# Substitutions in an antibody Fv against an archaeal ACT domain-containing protein

The binder covers a largely helical surface of an ACT domain-containing protein from a Candidatus Bathyarchaeota archaeon, along with adjoining loops and strands. Nonpolar patches on this surface lie among several lysines.

Target sequence: MENEVVVIAVGKDKPGLVAGVTTMISKLKGNIEEMDQVVLRDVFVMSLLIKFLDSENLREPEELKEALISQGEKIGLKVHIYPLKDL

Starting Fv: VH: QVQLVQSGAEVKKPGASVKVSCKASGYTFTDYDINWMRQAPGQGLEWMGWIFPKYGNPTYADKFQGRVTFTLDTSISTAYMELSRLRSDDTAVYYCARDSNEAPYPAIRLDIWGQGTLVTVSS VL: DVVMTQSPLSLPVTLGQPASISCRSSQSSLENRNDMAIHWYLQKPGQSPQLLIYLESYRFSGVPDRFSGSGSGTDFTLKISRVEAEDVGVYYCMQALQAPFTFGQGTKLEIK

Predicted starting complex, target first:
């Protein structure tokens, strides 16, 4: 419960973005519980509910957030992260 | 030239371990992930997992969890795969490959492959 | 896991004739989206696999334009408009949508 976050990824639509996001989450040891996407004109919007297990390599919440934002930028997406408990 | 060069063939007995090396050259090693695949004789390709050099965190396919370890030595641009408690059905050619997941087209693409390392496990 | 199923598994072709290889996935992408991140590789005899086509239809650098890829949903196709001797080998499709990444069984193309 406390390791669950909502992730919103937004950017200009292009082929491969769903795979790019799912790969990004997997590399950071996230488990995707739910996901969906929509394209509004030429804007890709993807929402995910992610559970992070007690991961050995990404210990600090702020470090995880920075990694998600950094990896998102590499694939052309702005990433927003909301701990589920705060919603 | 961008290339991945793997260590030479190995012959092992059941129960032993093997460590395969994969040395990168011609690009910035820490900018790209390394994936490991294997191919049993006469069979298709099987993905074993990856290691993300920037954070040093490996991911293993469930089938290999508990028996495989991926490591790096960034000072010599080299990745390693160690497989333990070898069985005869682990006989295969083992490949490392670079993940080209950069913009403009996100998604992993294995654009550069090592030459392969034959590991033979015989009783 | 996403299972990738290729057909045919053996493809004898007369030199200069077209060839077509099918790849079917056990799952589709998200609703309202058709891209599965399907890649195609060729393994020539005695060599490592090499990337041919990525994201269903994009040719990798240096790949001749006689190779083309297409498909959506769960059905994908690699086509060779005119087979040449250098095209002999085993062709694999790969889904790169989600880990564990999975390959088809391979299609062995031979000149008959």
């Amino acid at each position: 419960m406390e390791n669950e976050v909502v992730v919103i990824a937004v950017g200009k639509d292009k082929p491969g973005l769903v795979a790019g996001v799912t790969t990004m989450i997997s590399k950071l040891k996230g488990n995707i519980e739910e996901m969906d996407q929509v394209v509004l004109r030429d804007v890709f919007v993807m929402s995910l509910l992610i559970k992070f297990l007690d991961s050995e390599n990404l210990r600090e919440p702020e470090e995880l957030k920075e990694a998600l934002i950094s990896q998102g930028e590499k694939i052309g997406l702005k990433v927003h992260i909301y701990p589920l408990k705060d919603l | 030239q961008v290339q991945l060069v793997q260590s030479g063939a190995e012959v092992k007995k059941p129960g032993a371990s093997v460590k395969v090396s994969c040395k990168a050259s011609g690009y910035t090693f820490t900018d790209y992930d390394i994936n490991w695949m294997r191919q049993a004789p006469g069979q298709g390709l099987e993905w074993m997992g990856w290691i993300f050099p920037k954070y040093g965190n490996p991911t293993y396919a469930d089938k290999f969890q508990g028996r495989v370890t991926f490591t790096l030595d960034t000072s010599i641009s080299t990745a390693y795969m160690e497989l333990s408690r070898l069985r005869s059905d682990d006989t295969a050619v083992y490949y490392c490959a670079r993940d080209s997941n950069e913009a403009p087209y996100p998604a992993i693409r294995l654009d550069i492959w090592g030459q392969g390392t034959l590991v033979t496990v015989s009783s | 896991d996403v299972v990738m199923t290729q057909s045919p598994l053996s493809l004898p072709v007369t030199l200069g004739q077209p060839a077509s290889i099918s790849c079917r996935s056990s799952q589709s992408s998200l609703e309202n989206r058709n891209d599965m991140a399907i890649h195609w590789y060729l393994q020539k005899p005695g060599q490592s696999p090499q990337l041919l086509i990525y994201l269903e239809s994009y040719r990798f650098s240096g790949v001749p334009d006689r190779f083309s890829g297409s498909g959506s949903g769960t059905d994908f196709t690699l086509k060779i408009s005119r087979v040449e001797a250098e095209d002999v080998g085993v062709y694999y499709c790969m889904q790169a949508l989600q880990a564990p990444f999975t390959f088809g069984q391979g299609t062995k193309l031979e000149i008959k």

Residues are numbered sequentially along each chain, not by an antibody scheme. All structures and effects on binding come from computational prediction, and none is measured.

## Heavy-chain D33->W/P58->Q

In the starting design, heavy-chain D33 forms a salt bridge with target K27, and the backbone of heavy-chain P58 hydrogen-bonds to target K29. It would seem from the prediction that these substitutions leave affinity lower, so neither is kept.

Q58 preserves the backbone bond, while W33 rests against K27 without pairing its charge. The lost salt bridge is a likely cause.

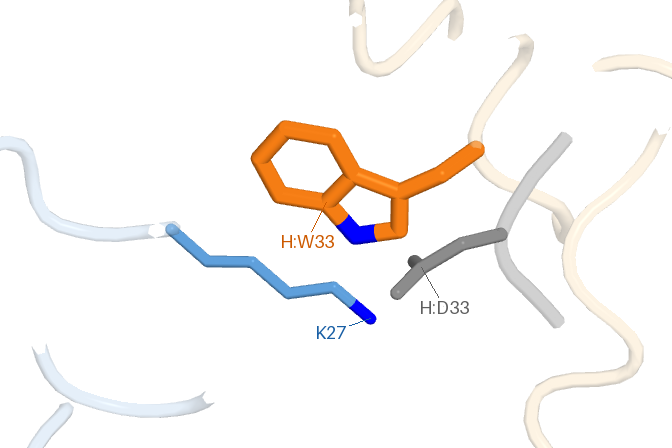
Heavy-chain D33->W beside target K27, with the old side chain gray, the new one orange and the target blue. Each close-up shows one of several predicted models, with close polar atoms joined by dashes; a bond that most other predictions lack is treated as absent in the text.

## Heavy-chain N57->I/I108->V

Heavy-chain N57 in CDR-H2 grazes target K29, and heavy-chain I108 in CDR-H3 lies against target T23. With these substitutions, the modelled binder appears to bind more tightly, and the variant becomes the best design so far.

I57 now packs against K29, V108 still meets T23, and heavy-chain Y105 gains contact with target P15. Isoleucine plausibly suits the lysine's hydrocarbon stem, although either substitution could be responsible.

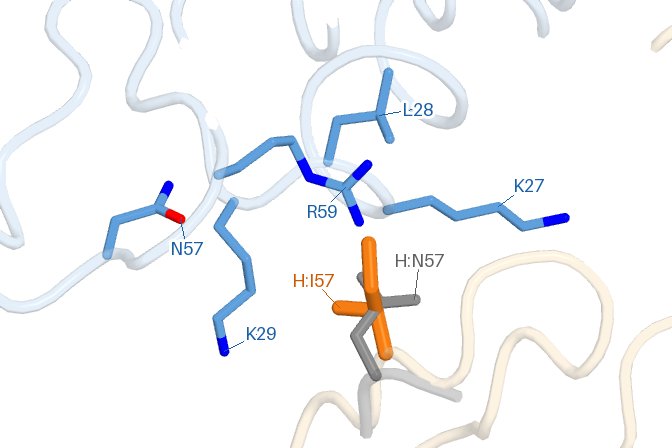
Heavy-chain N57->I near target K27, L28, K29, N57 and R59.

## Heavy-chain Y105->V/light-chain N32->Q

Heavy-chain Y105 in CDR-H3 leans on target P15, and light-chain N32 in CDR-L1 brushes target Q37. Provided both substitutions are present, the binder's hold is predicted to loosen, and they are dropped.

V105 has no stable contact, Q32 remains peripheral, and light-chain L30 loses its packing against target V18, D36 and Q37. Valine may be too short to replace an aromatic ring against proline.

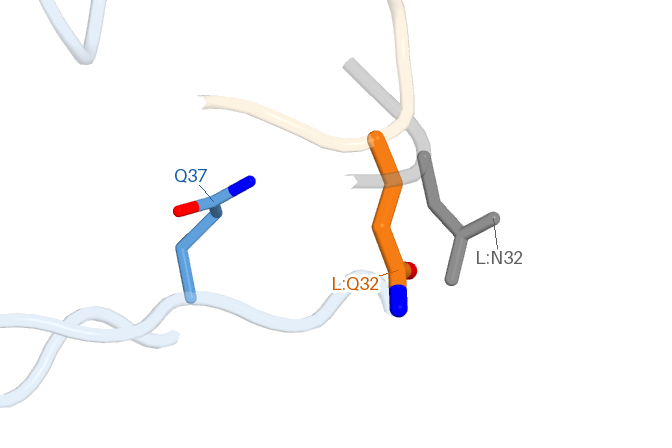
Light-chain N32->Q beside target Q37.

## Heavy-chain N101->T/light-chain L55->D

Consider substitutions at heavy-chain N101 in CDR-H3, which skims target K74, and light-chain L55 in CDR-L2, which covers target P15. Relative to the best design so far, predicted affinity is greatly lowered, and the variant is discarded.

The complex cannot be modelled reliably, so no contacts explain the result. A carboxylate against the nonpolar proline ring is one possible cost.

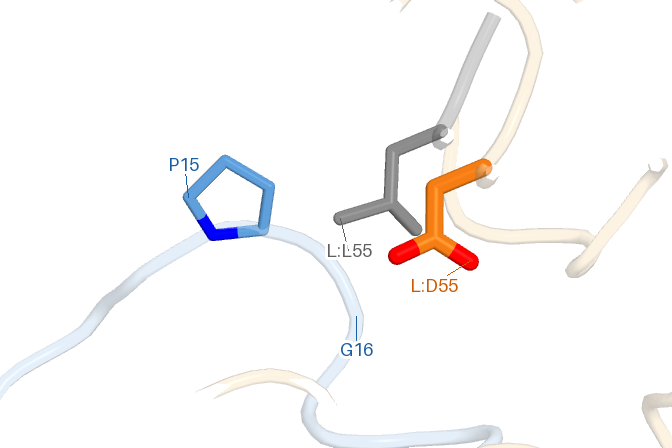
Light-chain L55->D near target P15 and G16.

## Heavy-chain W50->Y/light-chain A96->S

Heavy-chain W50 in CDR-H2 spans target S26 and K27, while light-chain A96 in CDR-L3 just reaches target A19 and T23. Weaker binding is computed for this pair, which is not retained.

Y50 keeps K27 but loses S26, and S96 is as marginal as the alanine. The smaller ring probably covers less of the helix.

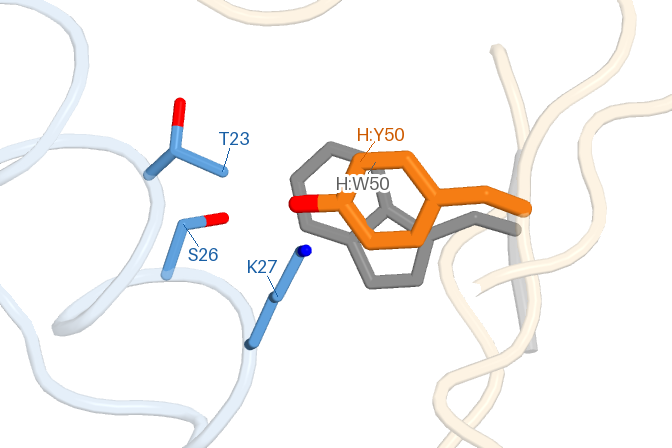
Heavy-chain W50->Y near target T23, S26 and K27.

## Heavy-chain I57->D/light-chain R33->K

Heavy-chain I57 rests on target K29. Light-chain R33 in CDR-L1 forms a salt bridge with target D13, hydrogen-bonds to Q37 and the K14 backbone, and packs against V18, Q37 and F44. Once the substitutions are introduced, the modelled interaction weakens sharply, and both are set aside.

D57 scarcely reaches K29, and K33 retains only a faint contact with Q37. Lysine keeps the charge but apparently cannot reproduce the bonds of arginine's flat guanidinium group. Lost packing at heavy-chain position 57 may add to the cost.

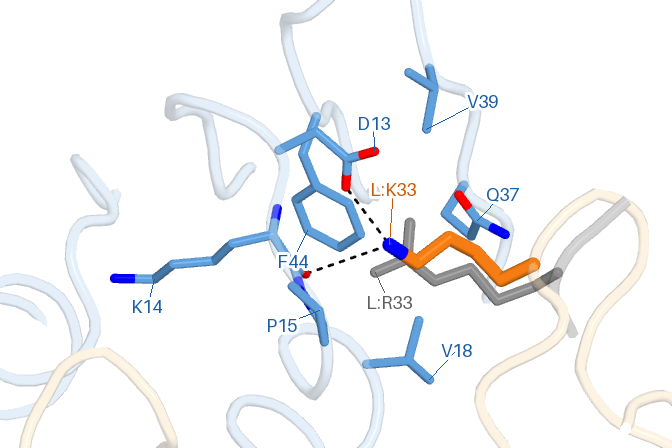
Light-chain R33->K among target residues including D13, K14, V18, Q37 and F44.

## Heavy-chain T59->N/light-chain D35->L

Heavy-chain T59 in CDR-H2 lightly touches target S26 and K29, and light-chain D35 in CDR-L1 hydrogen-bonds to the target G16 backbone. These substitutions would seem to leave predicted affinity far lower, and are not adopted.

No dependable binding geometry emerges. Leucine's side chain cannot accept a hydrogen bond, which suggests a cause without establishing it.

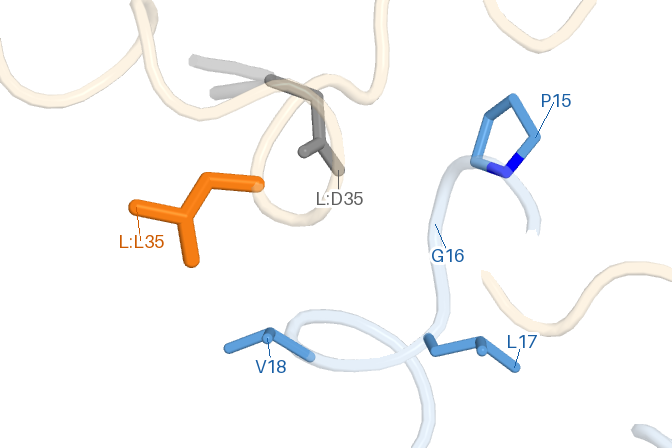
Light-chain D35->L near target P15, G16, L17 and V18.

## Heavy-chain P53->T/light-chain E31->Q

Heavy-chain P53 in CDR-H2 has no stable target contact, and light-chain E31 in CDR-L1 grazes target Q37. With these substitutions, the modelled binder appears to bind much more tightly, making this the best design so far.

Neither new residue gains a contact. Elsewhere, the backbones of heavy-chain D31 and A103 now hydrogen-bond to target K74, and A103 packs against target I75. Heavy-chain P104 loses its bond to target K14, and heavy-chain Y105 leaves target P15. The gain may therefore be indirect, through repositioned loops, and cannot be assigned to either substitution.

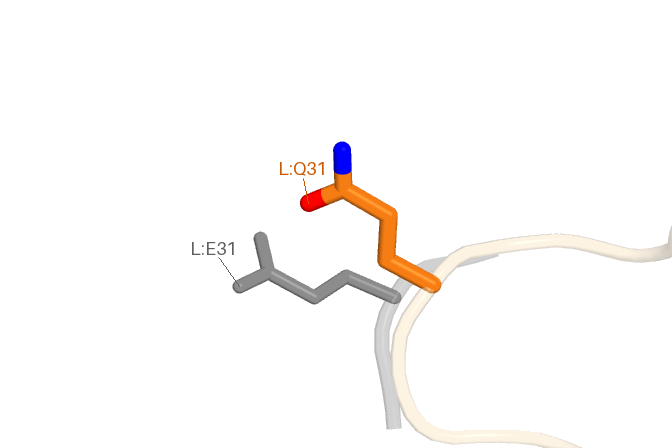
Light-chain E31->Q, with no target residue close enough to be drawn.

## Heavy-chain P106->V/light-chain R33->H

Heavy-chain P106 in CDR-H3 nestles among target K14, G16, L17 and I75, while light-chain R33 holds its network around target D13 and Q37. Provided both are replaced, the binder's hold is expected to loosen greatly, so the variant is dropped.

V106 only skims target G16 and A19, and H33 keeps just the packing against Q37. Two well-connected sites deteriorate together, which probably outweighs gains such as a hydrogen bond from heavy-chain K54 to target S70.

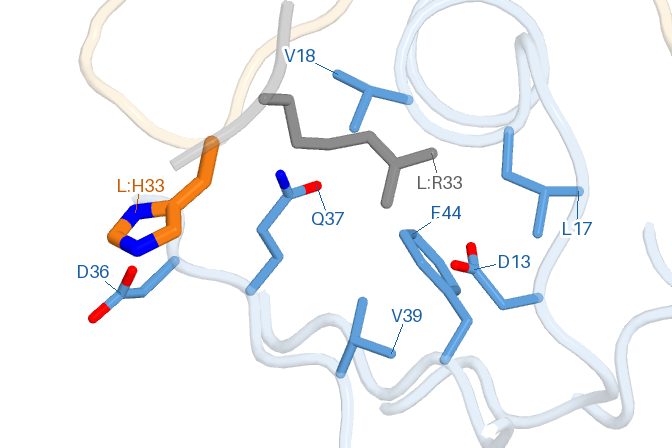
Light-chain R33->H among target residues including D13, V18, Q37 and F44.

## Heavy-chain D99->E/light-chain Y58->H

Consider substitutions at heavy-chain D99 in CDR-H3, salt-bridged to target K27, and light-chain Y58 in CDR-L2, set against target P15. Predicted affinity is lowered relative to the best design so far, which stands.

E99 keeps the salt bridge, but H58 hardly meets P15, and heavy-chain D31, E102 and A103 lose contacts with target K74. Reduced cover of P15, or displacement of CDR-H3 by the longer acid, could be responsible.

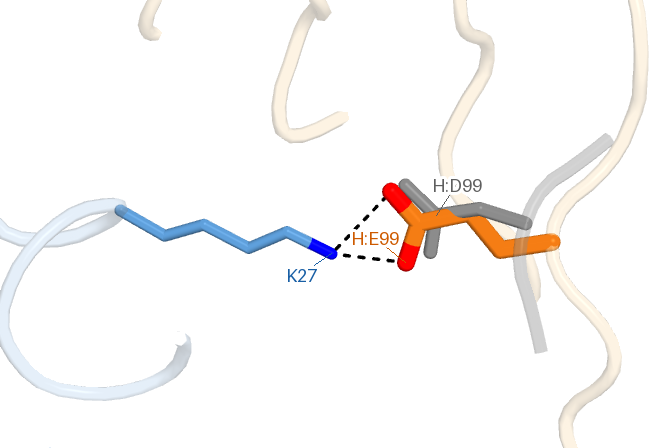
Heavy-chain D99->E beside target K27.

## Heavy-chain E102->D/P106->Y

In CDR-H3, E102 lies along target K74, and P106 sits between the target's K14 loop and I75. The computed result is weaker binding, and neither substitution is kept.

D102 makes no stable contact, Y106 retains only I75, and heavy-chain A103 loses its hold on K74 and I75. Tyrosine may be too bulky for the space proline fills.

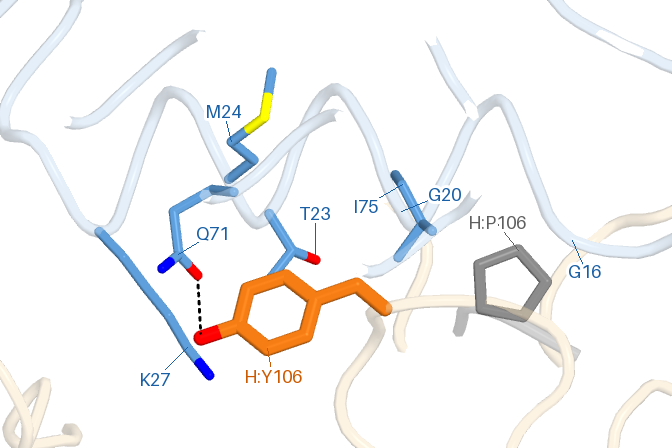
Heavy-chain P106->Y among target residues including G16, T23, K27, Q71 and I75.

## Heavy-chain P106->M/light-chain L30->V

Heavy-chain P106 contacts target K14, G16, L17 and I75, and light-chain L30 in CDR-L1 contacts target V18 and M35. Once this pair is introduced, the predicted interaction weakens, and the variant is discarded.

M106 keeps all of proline's partners, whereas V30 only brushes M35. Valine's shorter reach is a plausible cause, though the loss of proline's rigidity may also matter.

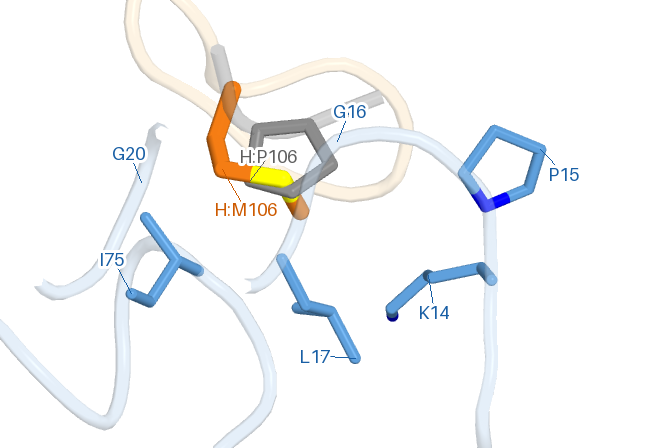
Heavy-chain P106->M among target residues including K14, G16, L17 and I75.

## Heavy-chain G56->V/light-chain D35->E

Heavy-chain G56 in CDR-H2 makes no lasting target contact, and light-chain D35 bonds to the target G16 backbone. It would seem that these substitutions leave predicted affinity about where it was, and they are not carried forward.

V56 finds no partner. E35 keeps the hydrogen bond and adds packing against target P15, suggesting that either acid can serve here.

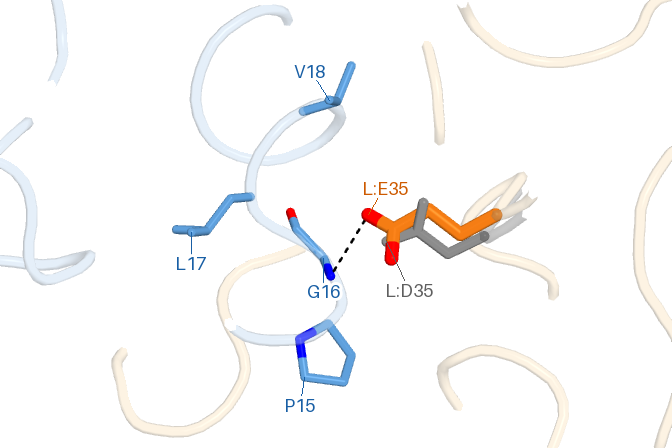
Light-chain D35->E near target P15, G16, L17 and V18.

## Heavy-chain E102->D/A103->E

Heavy-chain E102 rests on target K74, while heavy-chain A103 bonds backbone to backbone with that lysine and touches target I75. With these substitutions, the modelled binder appears to bind about as tightly, and the best design so far is unchanged.

D102 only grazes K74. E103 keeps I75 and exchanges the K74 bond for a salt bridge with target K14 and a hydrogen bond to the target G76 backbone. Gains and losses may roughly cancel.

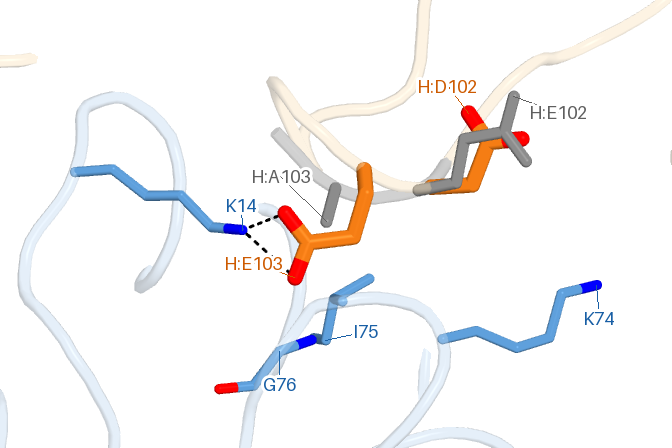
Heavy-chain E102->D/A103->E near target K14, K74, I75 and G76.

## Heavy-chain D99->G/P104->D

In CDR-H3, D99 pairs with target K27, and P104 just reaches target K14. Provided both substitutions are present, the binder's hold is predicted to tighten, and both are kept.

Neither new residue contacts the target steadily. The heavy-chain A103 backbone gains a hydrogen bond to K14 and light-chain D35 packs against target P15, while heavy-chain E102 leaves target K74. Heavy-chain D33 loses its packing against K27 but keeps the salt bridge. A rearranged loop may more than repay the loss of a second acid at K27, although neither substitution is tested alone.

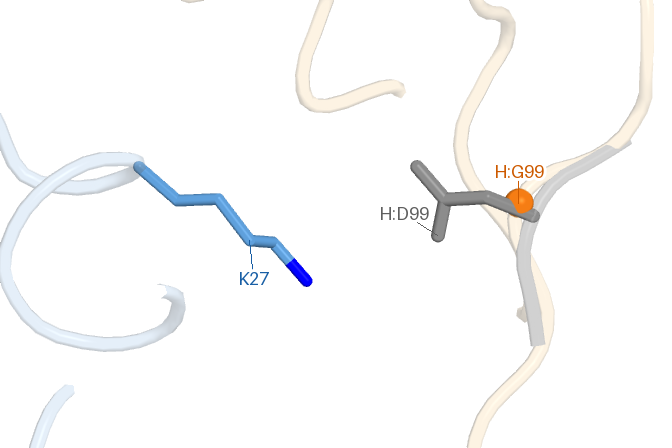
Heavy-chain D99->G beside target K27.

## Combined heavy-chain P53->T/N57->I/D99->G/P104->D/I108->V and light-chain E31->Q

The best design overall carries these substitutions. Its interface is modelled with confidence, and its predicted binding is far better than that of the starting Fv.

Final Fv: VH: QVQLVQSGAEVKKPGASVKVSCKASGYTFTDYDINWMRQAPGQGLEWMGWIFTKYGIPTYADKFQGRVTFTLDTSISTAYMELSRLRSDDTAVYYCARGSNEADYPAVRLDIWGQGTLVTVSS VL: DVVMTQSPLSLPVTLGQPASISCRSSQSSLQNRNDMAIHWYLQKPGQSPQLLIYLESYRFSGVPDRFSGSGSGTDFTLKISRVEAEDVGVYYCMQALQAPFTFGQGTKLEIK

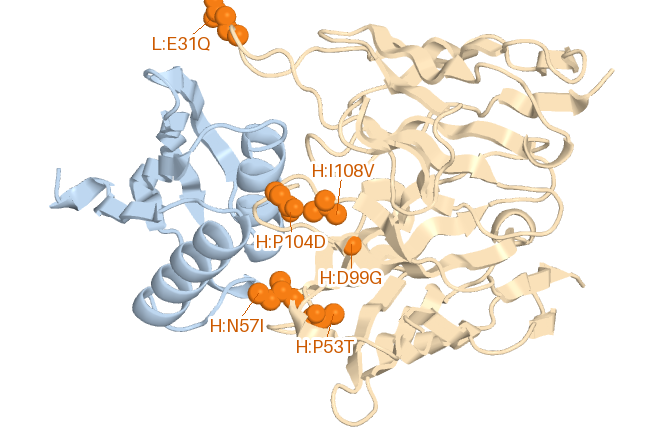
The final complex, with the target pale blue, the binder pale orange and side chains that differ from the start as orange spheres.

Around the target's D13–G16 loop, the predictions favor arginine at light-chain 33, an acid at light-chain 35, leucine at light-chain 55 and proline at heavy-chain 106. Nearby, light-chain L30 provides nonpolar reach to target V18 and M35. Along target T23–K29, they favor a broad aromatic ring at heavy-chain 50, an acid at heavy-chain 33 and a nonpolar side chain at heavy-chain 57. Target K74 is held through the backbones of heavy-chain D31 and A103.

The predictions disfavor variants that replace light-chain R33 or heavy-chain P106, shrink heavy-chain W50 or light-chain L30, put an acid at light-chain 55 or heavy-chain 57, or remove the acid from light-chain 35 or heavy-chain 33. They also show gains from positions with little direct contact, possibly through loop shape. Because every variant pairs two substitutions, each single-position preference remains an inference.